# Meeting an arginine-rich helical surface: a study of one designed minibinder

How does a small protein hold a surface that is both strongly positive and partly greasy? The target here is the PCI domain of the probable 26S proteasome non-ATPase regulatory subunit 3 from Anopheles stephensi, part of the cell's protein-degrading machine. Its site is mostly helical. Arg60, Arg64, Arg69, Arg70, Arg83 and Arg89 supply positive charge, while Phe63, Phe76 and Met84 offer hydrophobic surface between them. A binder must answer both, and a side chain that suits one may offend the other.

The binder is a 68-residue minibinder that meets this site with its helices 2 and 3. Every structure and every outcome below is computed by a structure prediction model; none has been tested in the laboratory.

Target sequence: ARFLYYLGRIKAAKLEYSVAHKQLVQALRKAPQQAAVGFRQTVQKLVIVVELLLGDIPERKVFRQAALRRSLGPYFQLTQAVRMGNLQRFGEVLENFGEQFRQDHTFTLIIRLRHNVIKTAIRSIGLAYSRISPQDIARKLGLDSPEDAEFIVAKAIRDGVIDATLDPEKGYMRTKESTD

Starting design: SKKEEAKKKVDELIAELKNPPKDKKELDKLLDDGLDKIYYLQKKFPEYNELIMKAEKEYFKAMSRLDQ

Folding the sequences together gives this model.
């Protein structure tokens, strides 16, 4: 089981998240359920982060395990921030639990989730607003400038994350669905 | 309204979480039920995540009682 865990860590570091996930889940399956709580905590934490990086939300049963509940608390909070696309909350989770994430050897992978959080936040903005300015987008996402918001939105449109257009003359993003 | 329904359900959950039992087994049951309710609310009311986050914050306060 530990061999599969270390292979999974190597694959995650190489950005091969699907392979990492498979190996880590297999490590959990092979671990003794009652005798290896510490090892199960370690592997489960990494499974959660890899699932989030893949764009998946861990099943709630992962967080219902009484034996793991306290150790997984920061990872549940991380999961919720990613699910909501709440960049401010994501930053709070990193601030409050960054030292724990470093001790768990998950911090480097967790900071990569910022892209997933931004994508989800942009998708939510596109669903909520018919028109919204880059200034308002920057404010909602906690970005330093409206120019950062414009770059993020343009990339999101290009990547198909949202169905919208930027109007450079009027300085706002307009969603295709909202004009109906 | 849908927002009023969401707020009512969130407020009910917050009230439950603010009175956590001292017994560890009962606290674990409250946390299991609370987790299920949070997931339910997020699925039914995805547009009200800010409201649901208030219940989530109370959930973690109740969970901190496991350290006592």
């Amino acid at each position: 089981a530990r061999f599969l865990y270390y292979l999974g860590r190597i694959k995650a570091a190489k950005l091969e998240y699907s392979v990492a996930h498979k190996q880590l889940v297999q490590a959990l399956r092979k671990a003794p359920q009652q005798a290896a709580v510490g090892f199960r905590q370690t592997v489960q934490k990494l499974v959660i982060v890899v699932e989030l990086l893949l764009g998946d939300i861990p099943e709630r049963k992962v967080f219902r395990q009484a034996a793991l509940r306290r150790s997984l608390g920061p990872y549940f909070q991380l999961t919720q921030a990613v699910r909501m696309g709440n960049l401010q909350r994501f930053g709070e989770v990193l601030e409050n639990f960054g030292e724990q994430f470093r001790q768990d050897h998950t911090f480097t992978l967790i900071i990569r989730l910022r892209h997933n959080v931004i994508k989800t936040a942009i998708r939510s903005i596109g669903l909520a607003y018919s028109r919204i300015s880059p200034q308002d987008i920057a404010r909602k996402l906690g970005l330093d400038s409206p120019e950062d918001a414009e770059f993020i939105v343009a990339k999101a449109i290009r990547d198909g994350v949202i169905d919208a257009t930027l109007d450079p003359e009027k300085g706002y993003m307009r969603t295709k669905e909202s004009t109906d | 309204s849908k927002k009023e329904e969401a707020k009512k359900k969130v407020d009910e959950l917050i009230a439950e979480l603010k009175n956590p039992p001292k017994d560890k087994k009962e606290l674990d049951k409250l946390l299991d039920d609370g987790l299920d309710k949070i997931y339910y609310l997020q699925k039914k009311f995805p547009e009200y995540n800010e409201l649901i986050m208030k219940a989530e914050k109370e959930y973690f306060k109740a969970m901190s009682r496991l350290d006592q």

The starting design is the first current lead. Each step makes its swap on the current lead, which changes only when a step yields a better predicted binder.

## Around the target's Phe76, Gln80 and Arg60

What does Phe60Leu do in helix 3, where the binder's Phe60 lies against the target's Phe76 and Gln77? It is a poorer predicted binder, and the starting design stays the lead. The model no longer places the complex with confidence, so there are no new contacts to read. Leucine is still hydrophobic but lacks the aromatic ring, which may leave Phe76 less well covered.

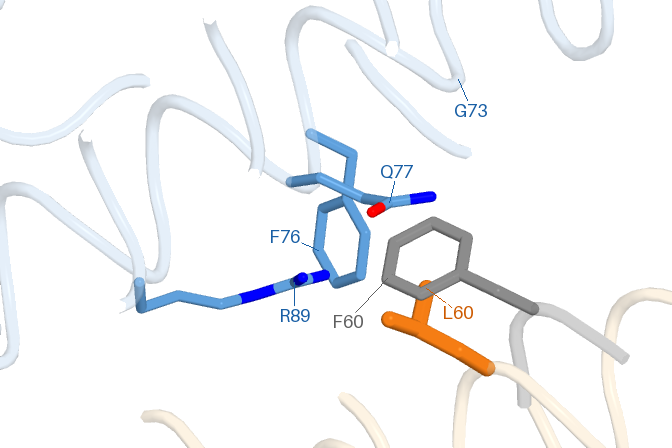
Close-up of Phe60Leu, with the old side chain gray, the new one orange and the target's Gly73, Phe76, Gln77 and Arg89 blue. These views use one predicted model apiece and draw its polar contacts as dashes; the description keeps to bonds found in a majority of the models.

One turn away, the binder's Glu56 hydrogen-bonds to the target's Gln80 and rests against it. How does Glu56Thr fare? The swap is a poorer predicted binder, so the lead is unchanged. Again the predicted pose is uncertain. Threonine is shorter and uncharged, and probably reaches Gln80 less easily.

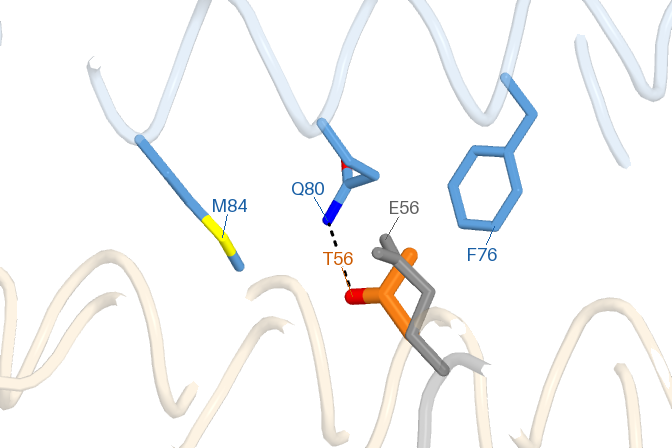
Close-up of Glu56Thr near the target's Phe76, Gln80 and Met84.

In helix 2, the binder's Tyr39 lies against the target's Arg60. What if Tyr39Phe removes only its hydroxyl? Compared with the lead, this is a poorer predicted binder, and it is not kept. With no reliable pose, the cause stays open; the lost polarity is the likeliest suspect, since the ring remains.

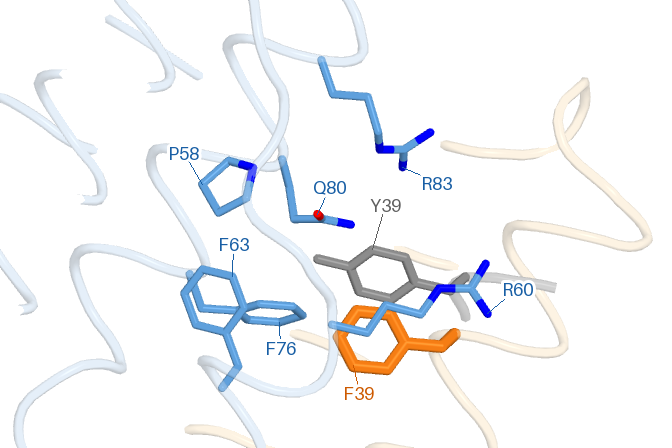
Close-up of Tyr39Phe near the target's Pro58, Arg60, Phe63, Phe76, Gln80 and Arg83.

Back at Phe60, still packed on Phe76 and Gln77, what does a negative charge do in Phe60Glu? The result is a poorer predicted binder, and the starting design remains in place. The model cannot settle on a pose. A charged group is probably a bad neighbor for the hydrophobic face of Phe76.

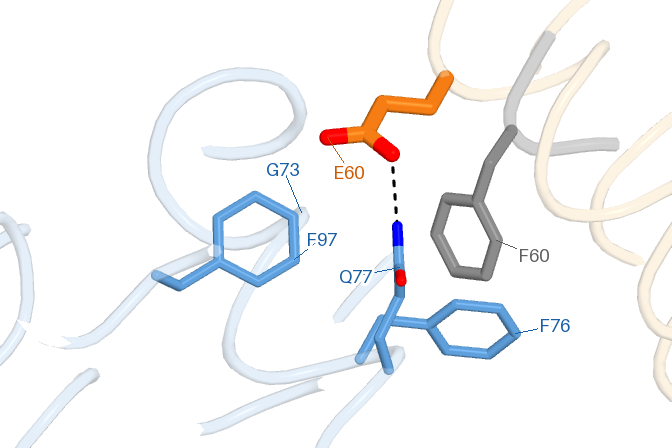
Close-up of Phe60Glu near the target's Gly73, Phe76, Gln77 and Phe97.

## The edge at the target's Asn86 and Met84

The binder's Glu50, in helix 3, comes only just within reach of the target's Asn86. Does Glu50Ser matter at so slight a contact? It does: this is a poorer predicted binder, and the lead stands. The pose is not trustworthy enough to show why, though losing a negative charge near so many arginines may contribute.

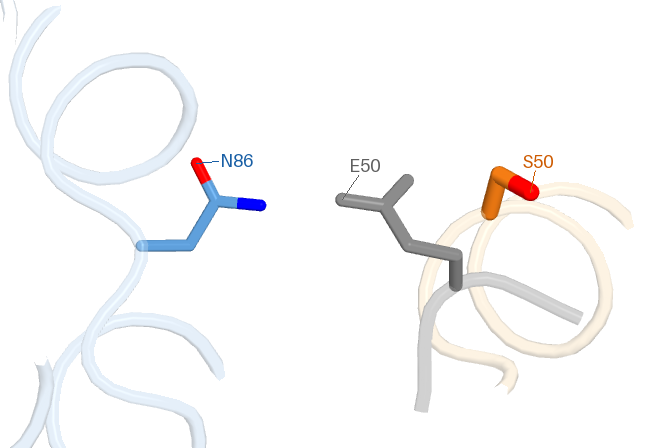
Close-up of Glu50Ser near the target's Asn86.

Next door, the binder's Asn49 packs on the target's Met84. What changes with Asn49Asp, nearly the same shape but negatively charged? This is a far better predicted binder, and Asp49 is carried forward in the new lead. Asp49 still packs on Met84; elsewhere, the binder's Met63 gains contact with Arg70 while Tyr59 loses its packing on Phe76. These contacts do not explain so large a gain. The added negative charge may simply suit a strongly positive surface.

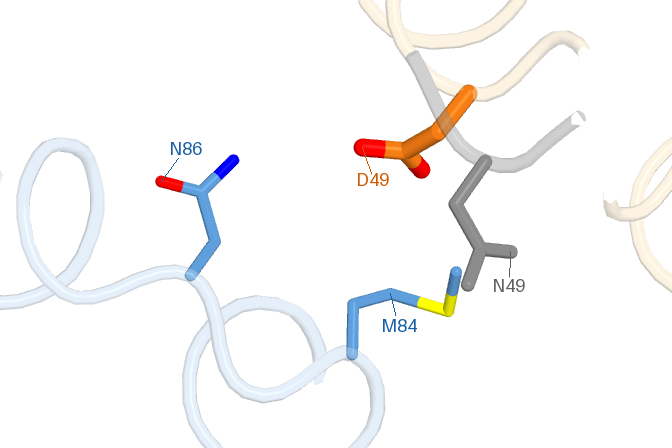
Close-up of Asn49Asp near the target's Met84 and Asn86.

## The target's Arg70 and Arg69

Near the end of helix 3, the binder's Asp67 forms a salt bridge with the target's Arg70. Can Asp67Glu, with the same charge on a longer side chain, do the same job? The swap is a poorer predicted binder than the Asp49 lead, so Asp67 stays. Glu67 makes only marginal contact with Arg70, and the salt bridge is gone. As the charge is unchanged, the extra length is the probable culprit.

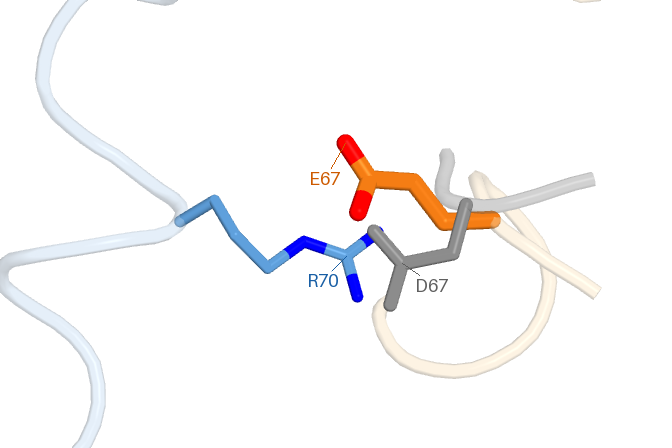
Close-up of Asp67Glu near the target's Arg70.

At the start of helix 2, the binder's Asp28 forms a salt bridge with the target's Arg69. What happens when Asp28Asn gives up that charge? The outcome is a better predicted binder, and Asn28 joins Asp49 in the lead. Asn28 hydrogen-bonds to Arg69 instead. The amide evidently keeps a polar link to the arginine, but the contacts do not show why that should beat a salt bridge.

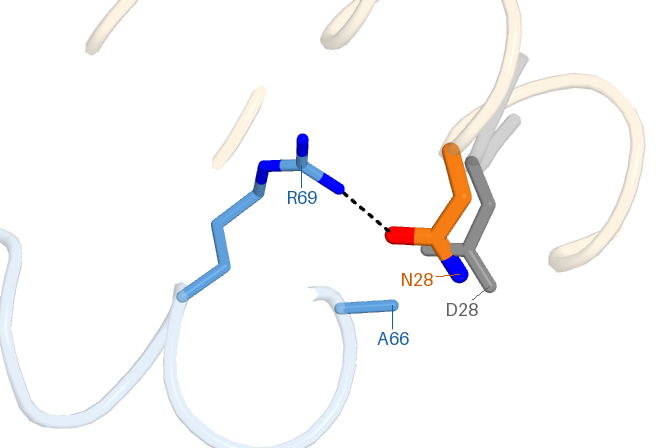
Close-up of Asp28Asn near the target's Ala66 and Arg69.

## Between the target's Gln80 and Arg60

Position 56 returns on the new lead, with Glu56 again hydrogen-bonded to and packed on the target's Gln80. Does Glu56Asn hold on? It is an equally good predicted binder, so Glu56 is retained. Asn56 packs on Gln80 and hydrogen-bonds to Gln77 through both side chain and backbone. The binder's Tyr39 side chain also gains a hydrogen bond to the backbone of Pro58, and Lys57 forms a salt bridge with Glu92 but sits near the like charge of Arg89. New polar contacts may offset the one lost.

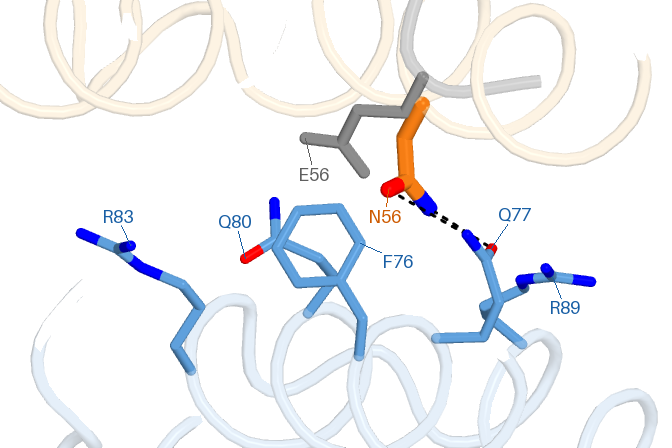
Close-up of Glu56Asn near the target's Phe76, Gln77, Gln80, Arg83 and Arg89.

Now the binder's Tyr39 packs on both Arg60 and Phe76 of the target. What does Tyr39Arg bring? A far poorer predicted binder; the lead is untouched. No dependable pose emerges. A positive side chain facing Arg60 would probably be repelled, and the aromatic ring is lost too.

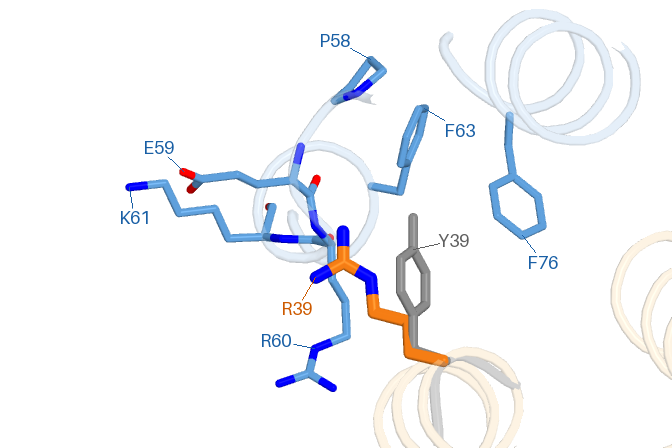
Close-up of Tyr39Arg, laid onto the earlier design's pose, near the target's Pro58, Glu59, Arg60, Lys61, Phe63 and Phe76.

In the middle of helix 2, the binder's Leu35 touches Arg60, Phe63, Arg64 and Phe76. Is there anything to gain or lose by trimming it in Leu35Val? This is a better predicted binder, and Val35 is carried forward with Asn28 and Asp49. Val35 touches the same four residues. Elsewhere, Asn28 now packs on Ala66 and adds a backbone hydrogen bond to Arg69, while Asp36 packs on Arg64. The smaller side chain may fit this crowded spot more easily.

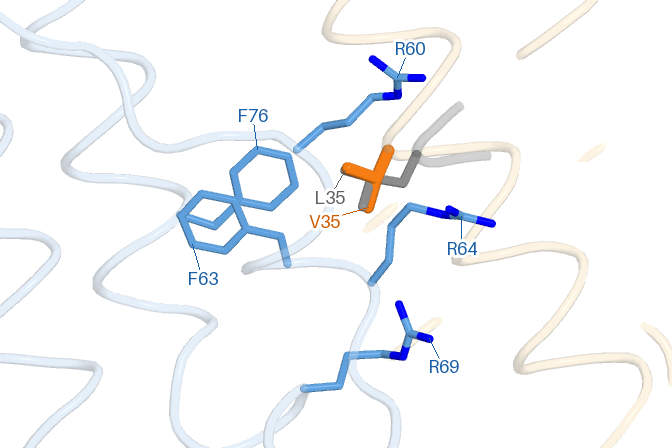
Close-up of Leu35Val near the target's Arg60, Phe63, Arg64, Arg69 and Phe76.

## Along the binder's helix 3

The binder's Glu58 has no steady contact with the target. Does its charge matter in Glu58Gln? The two are level as predicted binders, and Glu58 stays. Gln58 has no steady contact either, which fits a position away from the interface.

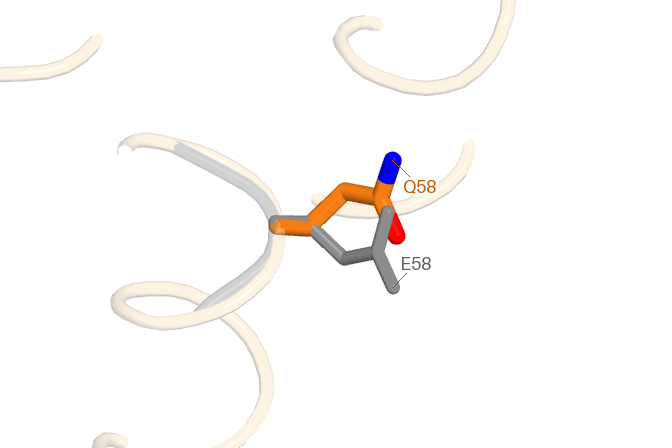
Close-up of Glu58Gln, with no target residue close enough to be drawn.

Its neighbor Tyr59 hydrogen-bonds to the target's Arg69 and packs on Phe76. What does Tyr59Phe, which removes one hydroxyl, cost or save? It is a far poorer predicted binder, and the lead holds. Phe59 keeps the packing on Phe76 but not the hydrogen bond. Asn28 also loses its backbone hydrogen bond to Arg69, although Leu66 now packs on that arginine. Losing polar contact with Arg69 is the likely reason.

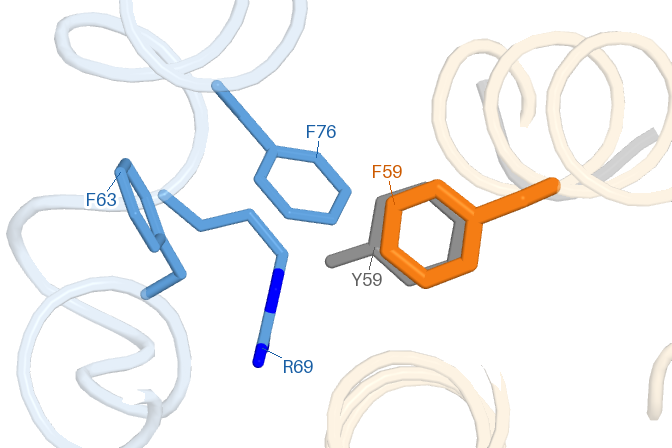
Close-up of Tyr59Phe near the target's Phe63, Arg69 and Phe76.

Phe60 now packs on Gly73, Phe76 and Gln77. Can a flexible, unbranched side chain replace the ring in Phe60Met? The swap makes no real difference to predicted binding, and Phe60 remains. Met60 keeps Gly73 and Gln77 but not Phe76; Gln42 gains packing on Gln80, while Glu56 loses its hydrogen bond there. Methionine's long hydrophobic chain may cover enough of the same surface.

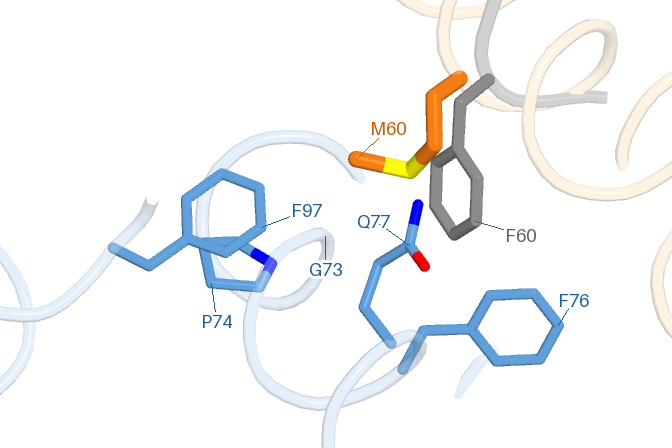
Close-up of Phe60Met near the target's Gly73, Pro74, Phe76, Gln77 and Phe97.

## From the target's Arg89 to Phe76 and Gln80

The binder's Met53 packs on the target's Arg89. Would an acid be more at home there, as in Met53Glu? As a predicted binder it matches the lead, which is kept. Glu53 packs on Arg89 too, but the model shows no salt bridge, which may be why the opposite charge brings no benefit.

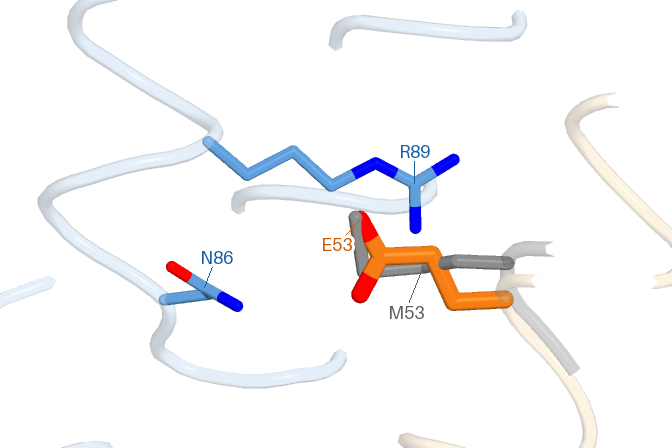
Close-up of Met53Glu near the target's Asn86 and Arg89.

In helix 2, the binder's Ile38 packs on the target's Phe76. What does a larger, aromatic side chain do in Ile38Phe? Predicted binding is about unchanged, and Ile38 stays. Phe38 still packs on Phe76, but Asn28 loses Ala66, and the hydrogen bonds from Gln42 to Arg83 and from Glu56 to Gln80 disappear. The added bulk may disturb its surroundings.

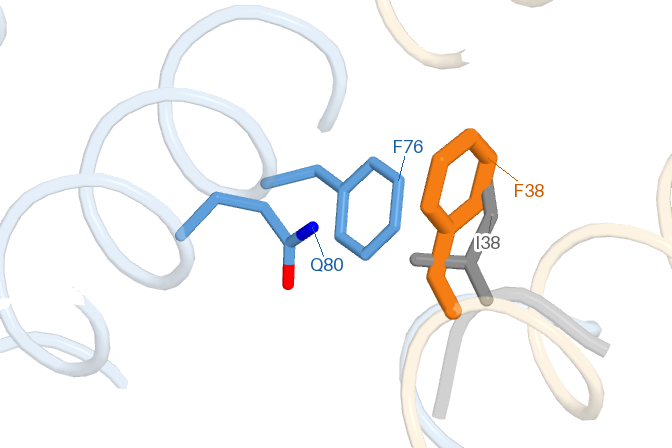
Close-up of Ile38Phe near the target's Phe76 and Gln80.

In the current lead, Glu56 hydrogen-bonds to and packs on Gln80, and forms a salt bridge with Arg89. Does the shorter acid in Glu56Asp serve as well? It is on a par with the lead as a predicted binder, so Glu56 is kept. Asp56 retains the salt bridge and packs on Gln77 and Gln80, without the hydrogen bond. Ile38 gains Gln80, and Lys57 pairs with Glu92 while lying near Arg89; Asn28 loses Ala66, and Gln42 loses its hydrogen bonds to Gln80 and Arg83. The preserved charge probably helps to balance these losses.

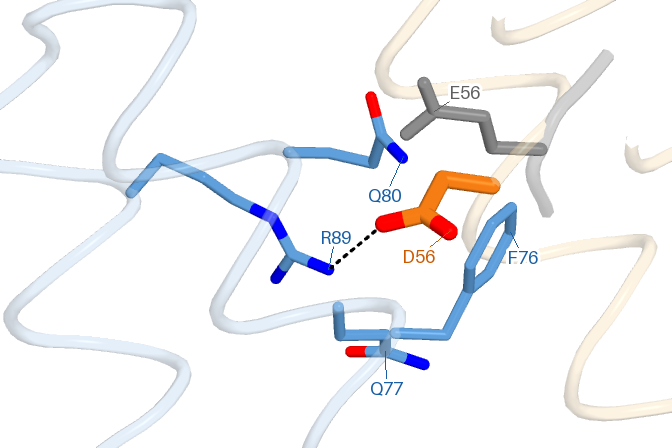
Close-up of Glu56Asp near the target's Phe76, Gln77, Gln80 and Arg89.

## The whole interface

The best design is therefore the lead carrying Asp28Asn, Leu35Val and Asn49Asp. It is a far better predicted binder than the starting design, and its modelled interface is confident.

Final design: SKKEEAKKKVDELIAELKNPPKDKKELNKLLDDGVDKIYYLQKKFPEYDELIMKAEKEYFKAMSRLDQ

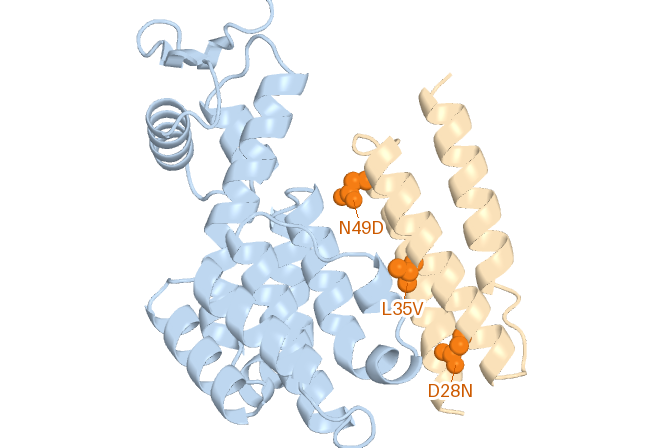
The whole final complex, with the target pale blue, the binder pale orange and the side chains that differ from the start shown as orange spheres.

## What this target wants from a binder

The predictions favor polar or acidic groups for the arginines, placed with care. Asp67 suits Arg70 where the longer glutamate does not. At position 28, asparagine is favored over aspartate beside Arg69, so more negative charge is not always better. Asp49 brings the largest single gain, for reasons the contacts leave unclear. Asp32 and Asp36 also form salt bridges with the arginines, but neither was varied.

Tyrosine is favored at positions 39 and 59, where phenylalanine does worse; arginine at 39 is especially unfavorable. Against the hydrophobic patch, compact valine suits position 35. Position 60 accepts phenylalanine or methionine, while leucine and glutamate fared worse, though both were tried only on the starting design. Position 56 accepts glutamate, aspartate or asparagine; threonine did worse, again only on the starting design.

Positions 38, 53 and 58 tolerated the one swap tried at each. Glu50 is worth keeping despite its slight contact. Above all, the predictions advise against placing positive charge beside Arg60, or stripping the hydroxyl from a tyrosine that faces these arginines.